User: The target is large ribosomal subunit protein bL21.
Target sequence: MFAIIKTSGRQLKVEKDQTIFVEKIDKNEGETITFTDILFINGKIGTPYVENASVTGIIEKQGKAKKIVVYRHNPKSTHKRKLGHRQLFTKVKITELKG
Starting antibody Fv, numbered sequentially along each of its heavy (HC) and light (LC) chains: VH: EVQLVESGGGLVQPGGSLRLSCAASGFEFRYFGMNWVRQAPGKGLEWVGEIRSKARKYTTHYAESVKGRFTISRDDSKNSLYLQMNSLKTEDTAVYYCARVLSIYYSSGIYPGGYDPWGQGTTVTVSS VL: DIVMTQTPLSLSVTPGQPASISCKSSQSLERSKGKYALNWVLQKPGQSPQRLIYEVSRRDSGVPDRFSGSGSGTDFTLKISRVEAEDVGVYYCMQSYKGYTFGQGTKLEIK

Computed backbone of the complex, before any changes:
Amino acid sequence: MFAIIKTSGRQLKVEKDQTIFVEKIDKNEGETITFTDILFINGKIGTPYVENASVTGIIEKQGKAKKIVVYRHNPKSTHKRKLGHRQLFTKVKITELKG
Amino acid sequence: EVQLVESGGGLVQPGGSLRLSCAASGFEFRYFGMNWVRQAPGKGLEWVGEIRSKARKYTTHYAESVKGRFTISRDDSKNSLYLQMNSLKTEDTAVYYCARVLSIYYSSGIYPGGYDPWGQGTTVTVSS
Amino acid sequence: DIVMTQTPLSLSVTPGQPASISCKSSQSLERSKGKYALNWVLQKPGQSPQRLIYEVSRRDSGVPDRFSGSGSGTDFTLKISRVEAEDVGVYYCMQSYKGYTFGQGTKLEIK
């Protein structure tokens, strides 16, 4: 059984015991989390979300991805600025799917 | 399947003591907060207390009616929750349920979203 | 403590007819804009309680769509669009905003 969840504007396929990486959730390692924005589960297609469905996980790690370079376009400037950026993430182990 | 099973209820005299157990299976017990809730005969549900997970340093909180007499503990290695009841009163006569707390994700944070599952309950009768 | 007040405390309904239960809290249950820490619990005769609805309107798995929750602030409602015999039991609202407090319960019977 798998589900497709929507979190932070992304769609993620999830299964029990799978580890996923999501945009940082400001909570401690070892805390639990239940996602309710479920696009698909167990053959049911949401409109946009499947009612009475949820996915539960455990926060395992908070971290930073490798540094990336982001160019910003400023329409009122003749000079583009270069920005360094590290994407913050939360490692979540999926433990339960309901739906 | 996610399951909670209470045990240890029975008949006890006022002033006595009793220890309830709640066995958890089918989920990673150590990561979840747990509660005790009771229901006196013919009455509604009454929160007894909570114990939080290791990530929340196992902190406990109790209803005023039981504070100082009841102690909640857990053993994560045995997937077990306990309620030690001392100085029991006739008013403590009830069915005692254990319940798992679920935390709901919002973009604004993570908050308690009620109990799921509940156990089947164990009966405590305090009478002469 | 947050006090939860349910009305009515008892309700007798002809099968197929709607039912409505009100729950009022002594203070706002708002965690963040539009998110309220209000839950509904059903206890069927001879059974342990079970979660019915959480976060005001989200049905738990296996709960029929004839159940719906609504409300905001301090005022919340559980509705059953067409009561069935299996819906008999006691319905409790419960706040999870500051600690945990239950309403008095509403006993639903079939007449």

Expert: All structures and binding effects here are a model's plausible guesses, not measurements.

User: HC S103, in CDR-H3, hydrogen-bonds to target T34 through its backbone. Does S103Y improve binding?

Expert: Yes, predicted binding goes up, and this becomes the baseline. Y103 keeps the backbone-to-backbone bond with T34, which needs no particular side chain. No new contact explains the gain.

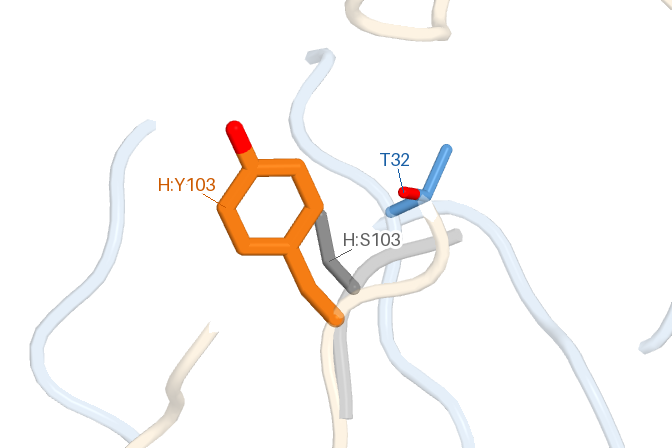
HC S103Y near target T32, with the old side chain gray, the new one orange and the target blue. Here and below, any dashes link polar atoms that lie close in one sampled model; a bond that most other predictions lack is treated as absent in the text.

User: HC D116, in CDR-H3, forms a salt bridge with target K98. Does D116T strengthen or weaken binding?

Expert: It is predicted to weaken it greatly, so D116 stays. The model cannot place this variant reliably. Neutral threonine cannot replace the charge pair, which probably helps anchor the antibody.

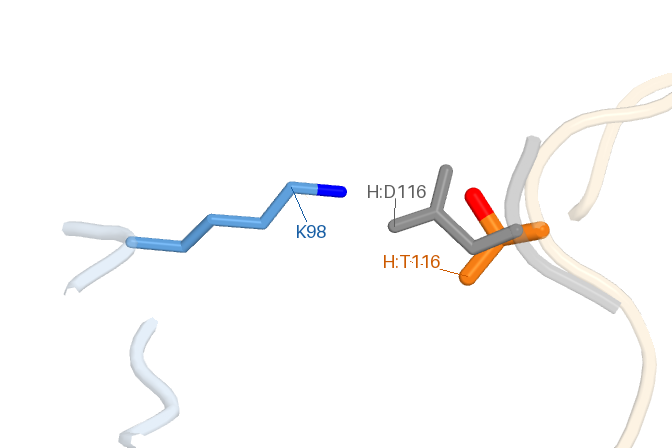
HC D116T near target K98.

User: HC G33, in CDR-H1, has no consistent target contact. Should I prioritize G33P?

Expert: Yes, expected binding rises, and the baseline takes it. Proline makes no lasting contact either, but HC R52 gains a salt bridge with target E31. A stiffer loop may help position its neighbors.

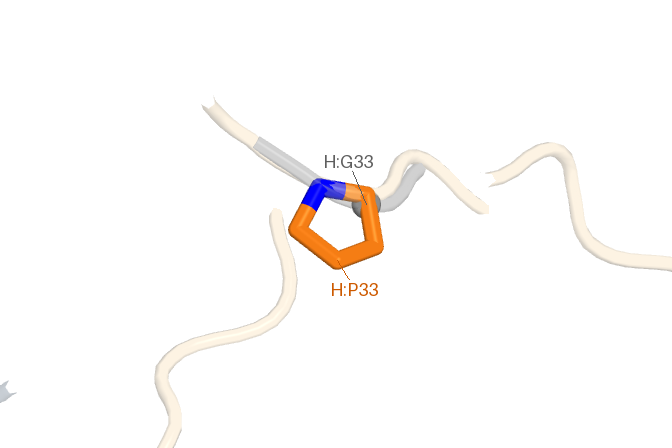
HC G33P, with no target residue close enough to show.

User: HC F27 in CDR-H1 grazes target E96, and LC D60 in CDR-L2 pairs with target K98. Do F27E and D60Q together help?

Expert: No, predicted binding is far worse, and both are dropped. No dependable binding geometry emerges. E27 might repel E96, and Q60 lacks the charge to pair with K98, but their effects cannot be separated.

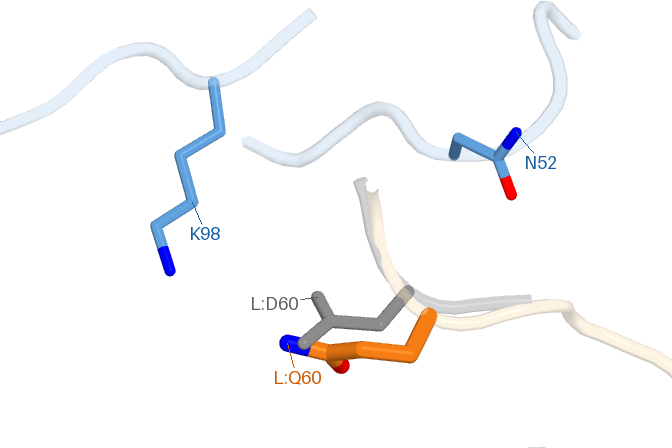
LC D60Q near target N52 and K98.

User: HC P112, in CDR-H3, makes no regular contact with the target. Which way does P112Q move binding?

Expert: It is predicted to strengthen it and joins the baseline. Glutamine adds no stable contact itself, while the LC V63 backbone gains a hydrogen bond to target N52. The benefit may be indirect, through loop shape.

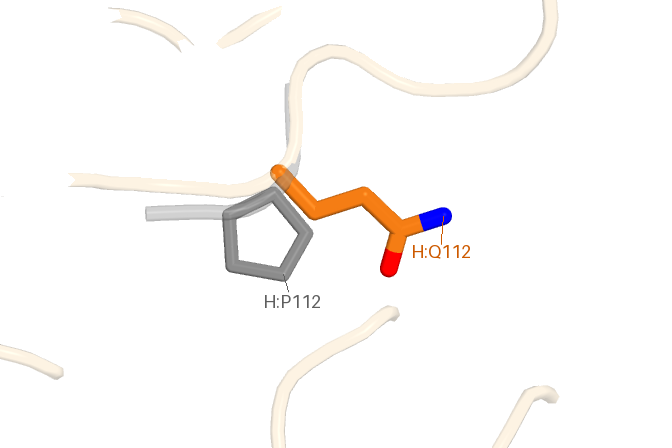
HC P112Q, with no target residue within drawing range.

User: LC S61, in CDR-L2, rests against target K98. Is S61G worth prioritizing?

Expert: Not particularly: computed binding is about unchanged, so S61 stays. Glycine only brushes target N52 and K98, and LC R58 loses a hydrogen bond to the target T36 backbone. That bond and the serine's packing seem dispensable.

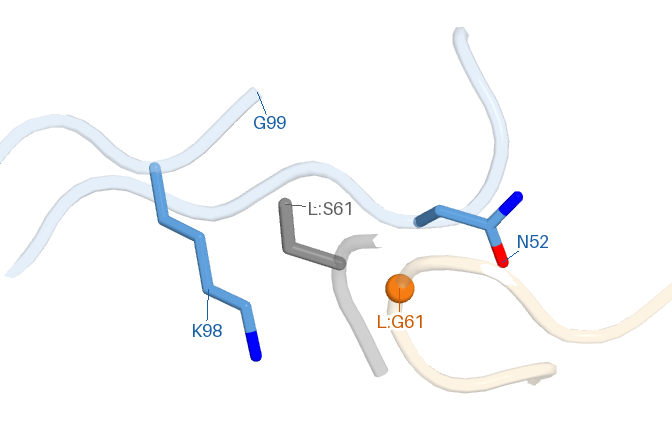
LC S61G near target N52, K98 and G99.

User: LC V56, also in CDR-L2, has no persistent target contact. Does V56A bind better?

Expert: No, predicted binding stays about the same, as does the baseline. Alanine also lacks a contact, but others shift. LC K35 pairs with target D37 and LC Y54 bonds to the target A53 backbone. Meanwhile, HC R56 nears the like-charged target K27, and LC R58 and V63 lose hydrogen bonds to target T36 and N52. These changes may cancel.

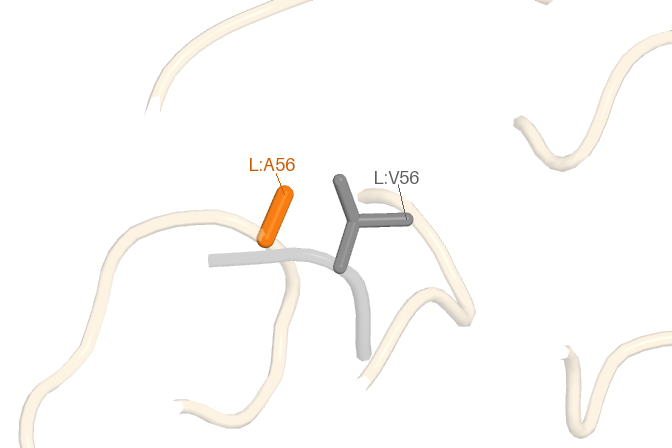
LC V56A, with no target residue near enough to draw.

User: HC R100, in CDR-H3, forms a salt bridge with target E96. Is R100V stronger or weaker?

Expert: It is predicted to be much weaker and is set aside. The model finds no convincing placement, plausibly because short, uncharged valine leaves E96 without its partner.

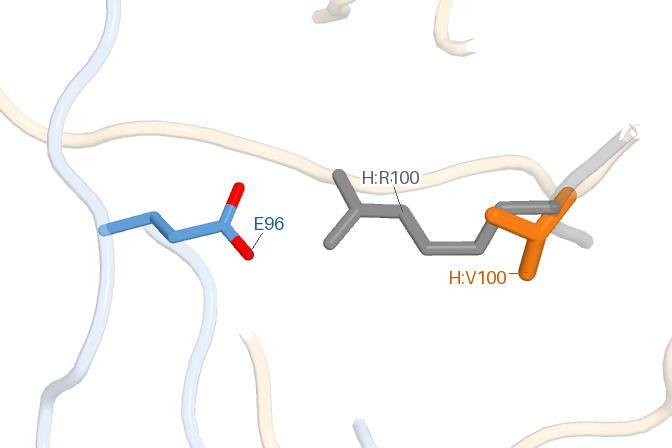
HC R100V laid onto the earlier design's pose, near target E96.

User: HC I104, in CDR-H3, lies against target T34 and T36. Should I favor I104L?

Expert: There is no particular reason to: modelled binding hardly moves, so I104 remains. Leucine covers the same threonines, suggesting that either hydrophobic shape suits their methyl groups.

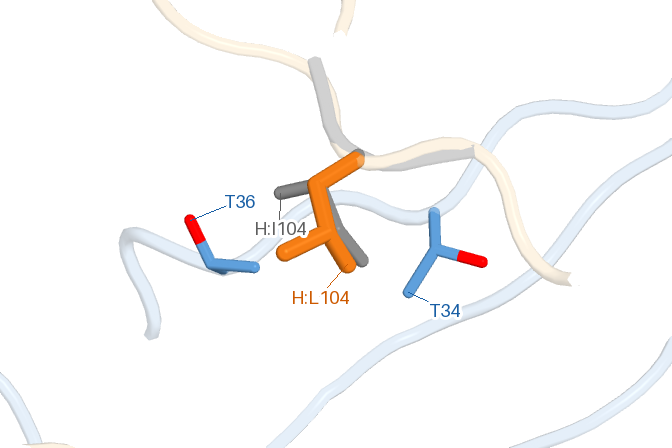
HC I104L near target T34 and T36.

User: HC F32, in CDR-H1, sits against target T32 and T56. Does F32Y improve binding?

Expert: No, it is predicted to bind worse, so F32 stays. Tyrosine touches the same residues, leaving the loss unexplained by contacts. Its hydroxyl may be costly to bury.

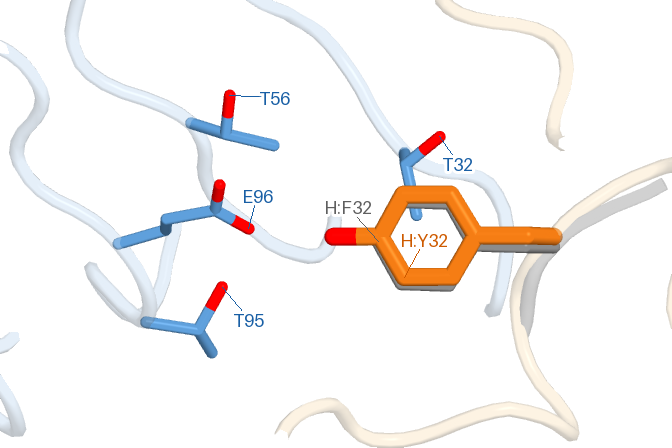
HC F32Y near target T32, T56, T95 and E96.

User: HC L102, in CDR-H3, just grazes target T34. Does L102W strengthen or weaken binding?

Expert: It weakens predicted binding sharply and is not kept. Tryptophan presses against T34, but LC D60 and S61 lose their contacts with target K98, and LC V63 its bond to target N52. The bulky ring may push the light chain away.

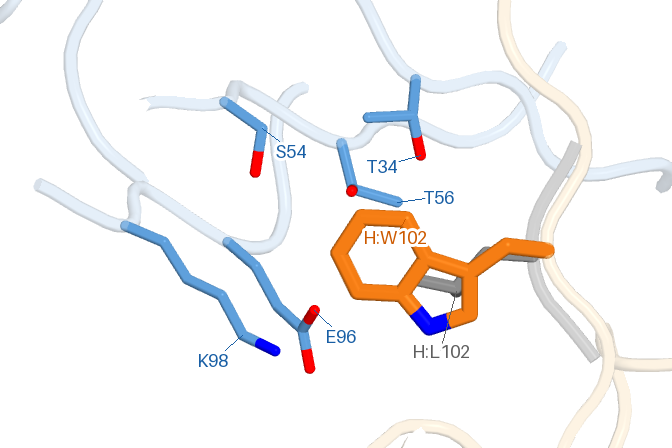
HC L102W near target T34, S54, T56, E96 and K98.

User: Returning to HC R100, the partner of target E96, should I prioritize R100S?

Expert: No, expected binding falls steeply, and the baseline stands. As with valine, the complex is uncertain. A small polar group apparently cannot replace a long, charged one.

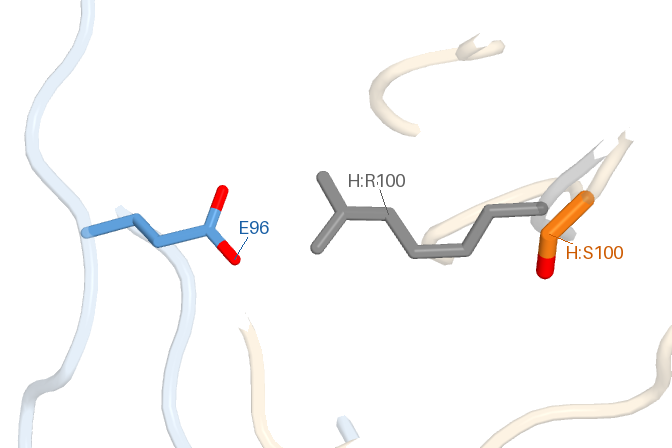
HC R100S laid onto the earlier design's pose, near target E96.

User: In CDR-H3, HC Y106 brushes target T36, and HC S107 has no consistent contact. Do Y106H and S107K together bind better?

Expert: Yes, predicted binding goes up, and both mutations enter the baseline. H106 still brushes T36, K107 forms a salt bridge with target E23, and LC V63 loses its bond to target N52. The new charge pair is a plausible cause, though neither mutation is tested alone.

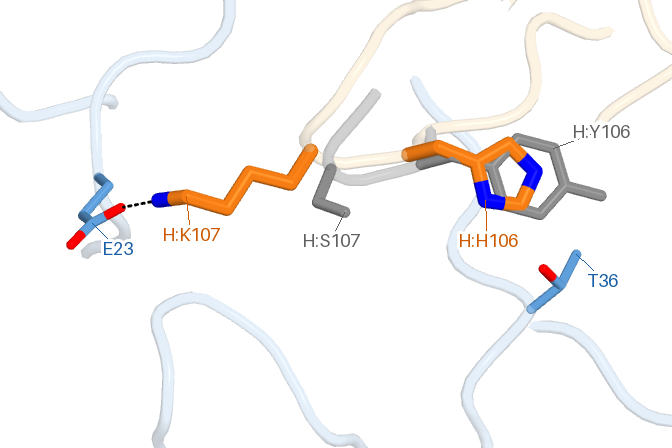
HC Y106H and S107K near target E23 and T36.

User: HC R100K keeps the positive charge that pairs with target E96. Is it stronger or weaker?

Expert: It is predicted to be far weaker, so arginine stays. Lysine holds no steady contact, and HC E28 comes away from target I58. Charge alone seems insufficient: arginine's reach and forked hydrogen-bonding tip probably matter, which also fits valine and serine.

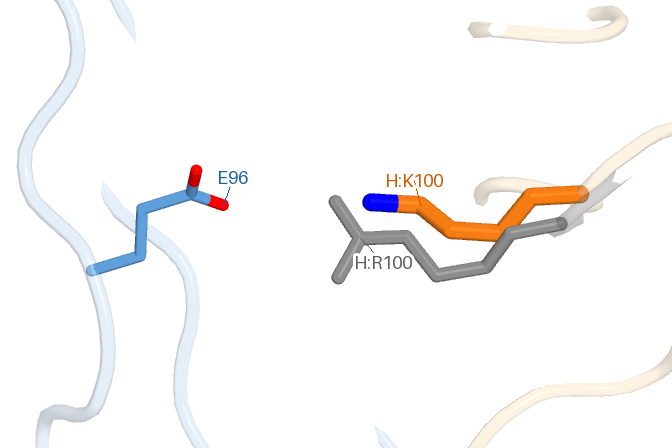
HC R100K near target E96.

User: HC A55, in CDR-H2, touches target G30 and bonds through its backbone to target N28. Should A55Q be a priority?

Expert: No, computed binding falls, and A55 remains. Glutamine lies against target E29 and G30 and bonds to the E29 backbone, while LC V63 regains its bond to target N52. The N28 bond disappears, however, so a larger residue may disturb the close fit against this target loop.

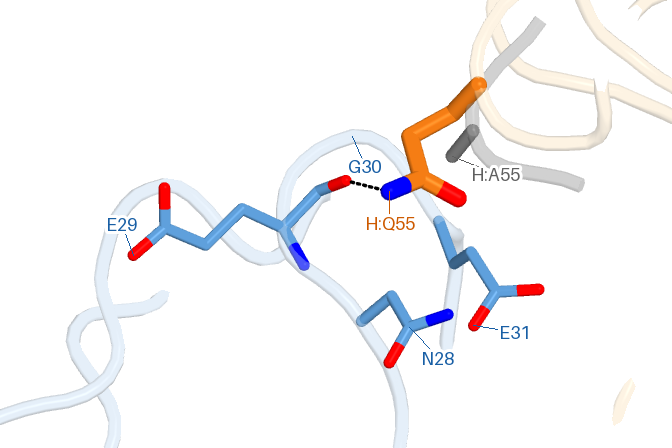
HC A55Q near target N28, E29, G30 and E31.

User: HC L102 grazes target T34, while HC Y103 now leans on target K27 and pairs backbones with T34. Do L102Y and Y103V together improve binding?

Expert: No, predicted binding is far worse, and neither is kept. Y102 contacts T34 and hydrogen-bonds to target E96. V103 keeps the backbone bond but loses K27, and HC I110 leaves target I33. Crowding at HC 102 would echo L102W, but losing the ring at HC 103 could also contribute.

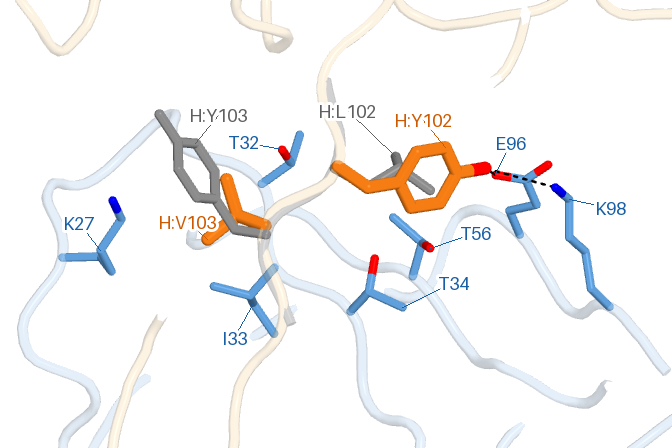
HC L102Y and Y103V near target K27, T32, I33, T34, T56, E96 and K98.

User: Which design is best overall?

Expert: The one carrying HC G33P, S103Y, Y106H, S107K and P112Q. It is predicted to bind far better than the start, with a confidently modelled interface.
Its sequence: VH: EVQLVESGGGLVQPGGSLRLSCAASGFEFRYFPMNWVRQAPGKGLEWVGEIRSKARKYTTHYAESVKGRFTISRDDSKNSLYLQMNSLKTEDTAVYYCARVLYIYHKSGIYQGGYDPWGQGTTVTVSS VL: DIVMTQTPLSLSVTPGQPASISCKSSQSLERSKGKYALNWVLQKPGQSPQRLIYEVSRRDSGVPDRFSGSGSGTDFTLKISRVEAEDVGVYYCMQSYKGYTFGQGTKLEIK

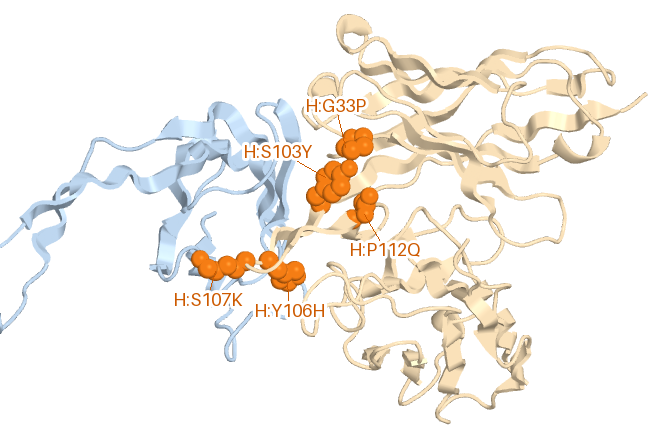
The final complex, with the target pale blue, the binder pale orange and the mutated side chains as orange spheres.

User: What does this target want from a binder?

Expert: The predictions favor a CDR-H3 that pairs with the target strand at T34 through the backbones of HC Y103 and Y105. Aromatic and aliphatic side chains surround that pairing: HC Y105 on target I25, I33 and F35, HC I110 on target K27 and I33, and isoleucine or leucine at HC 104 on target T34 and T36.

They also favor matched charges, above all arginine at HC 100 for target E96 and aspartate at HC 116 for target K98. LC D60 facing K98 and HC K107 facing target E23 probably help, though both are mutated only in pairs. Proline at HC 33 and glutamine at HC 112 appear to help indirectly.

The predictions argue against replacing HC R100, even with lysine, removing the charge at HC 116, or placing a large ring at HC 102, tyrosine at HC 32 or glutamine at HC 55. An extra local contact may not repay what it disturbs elsewhere.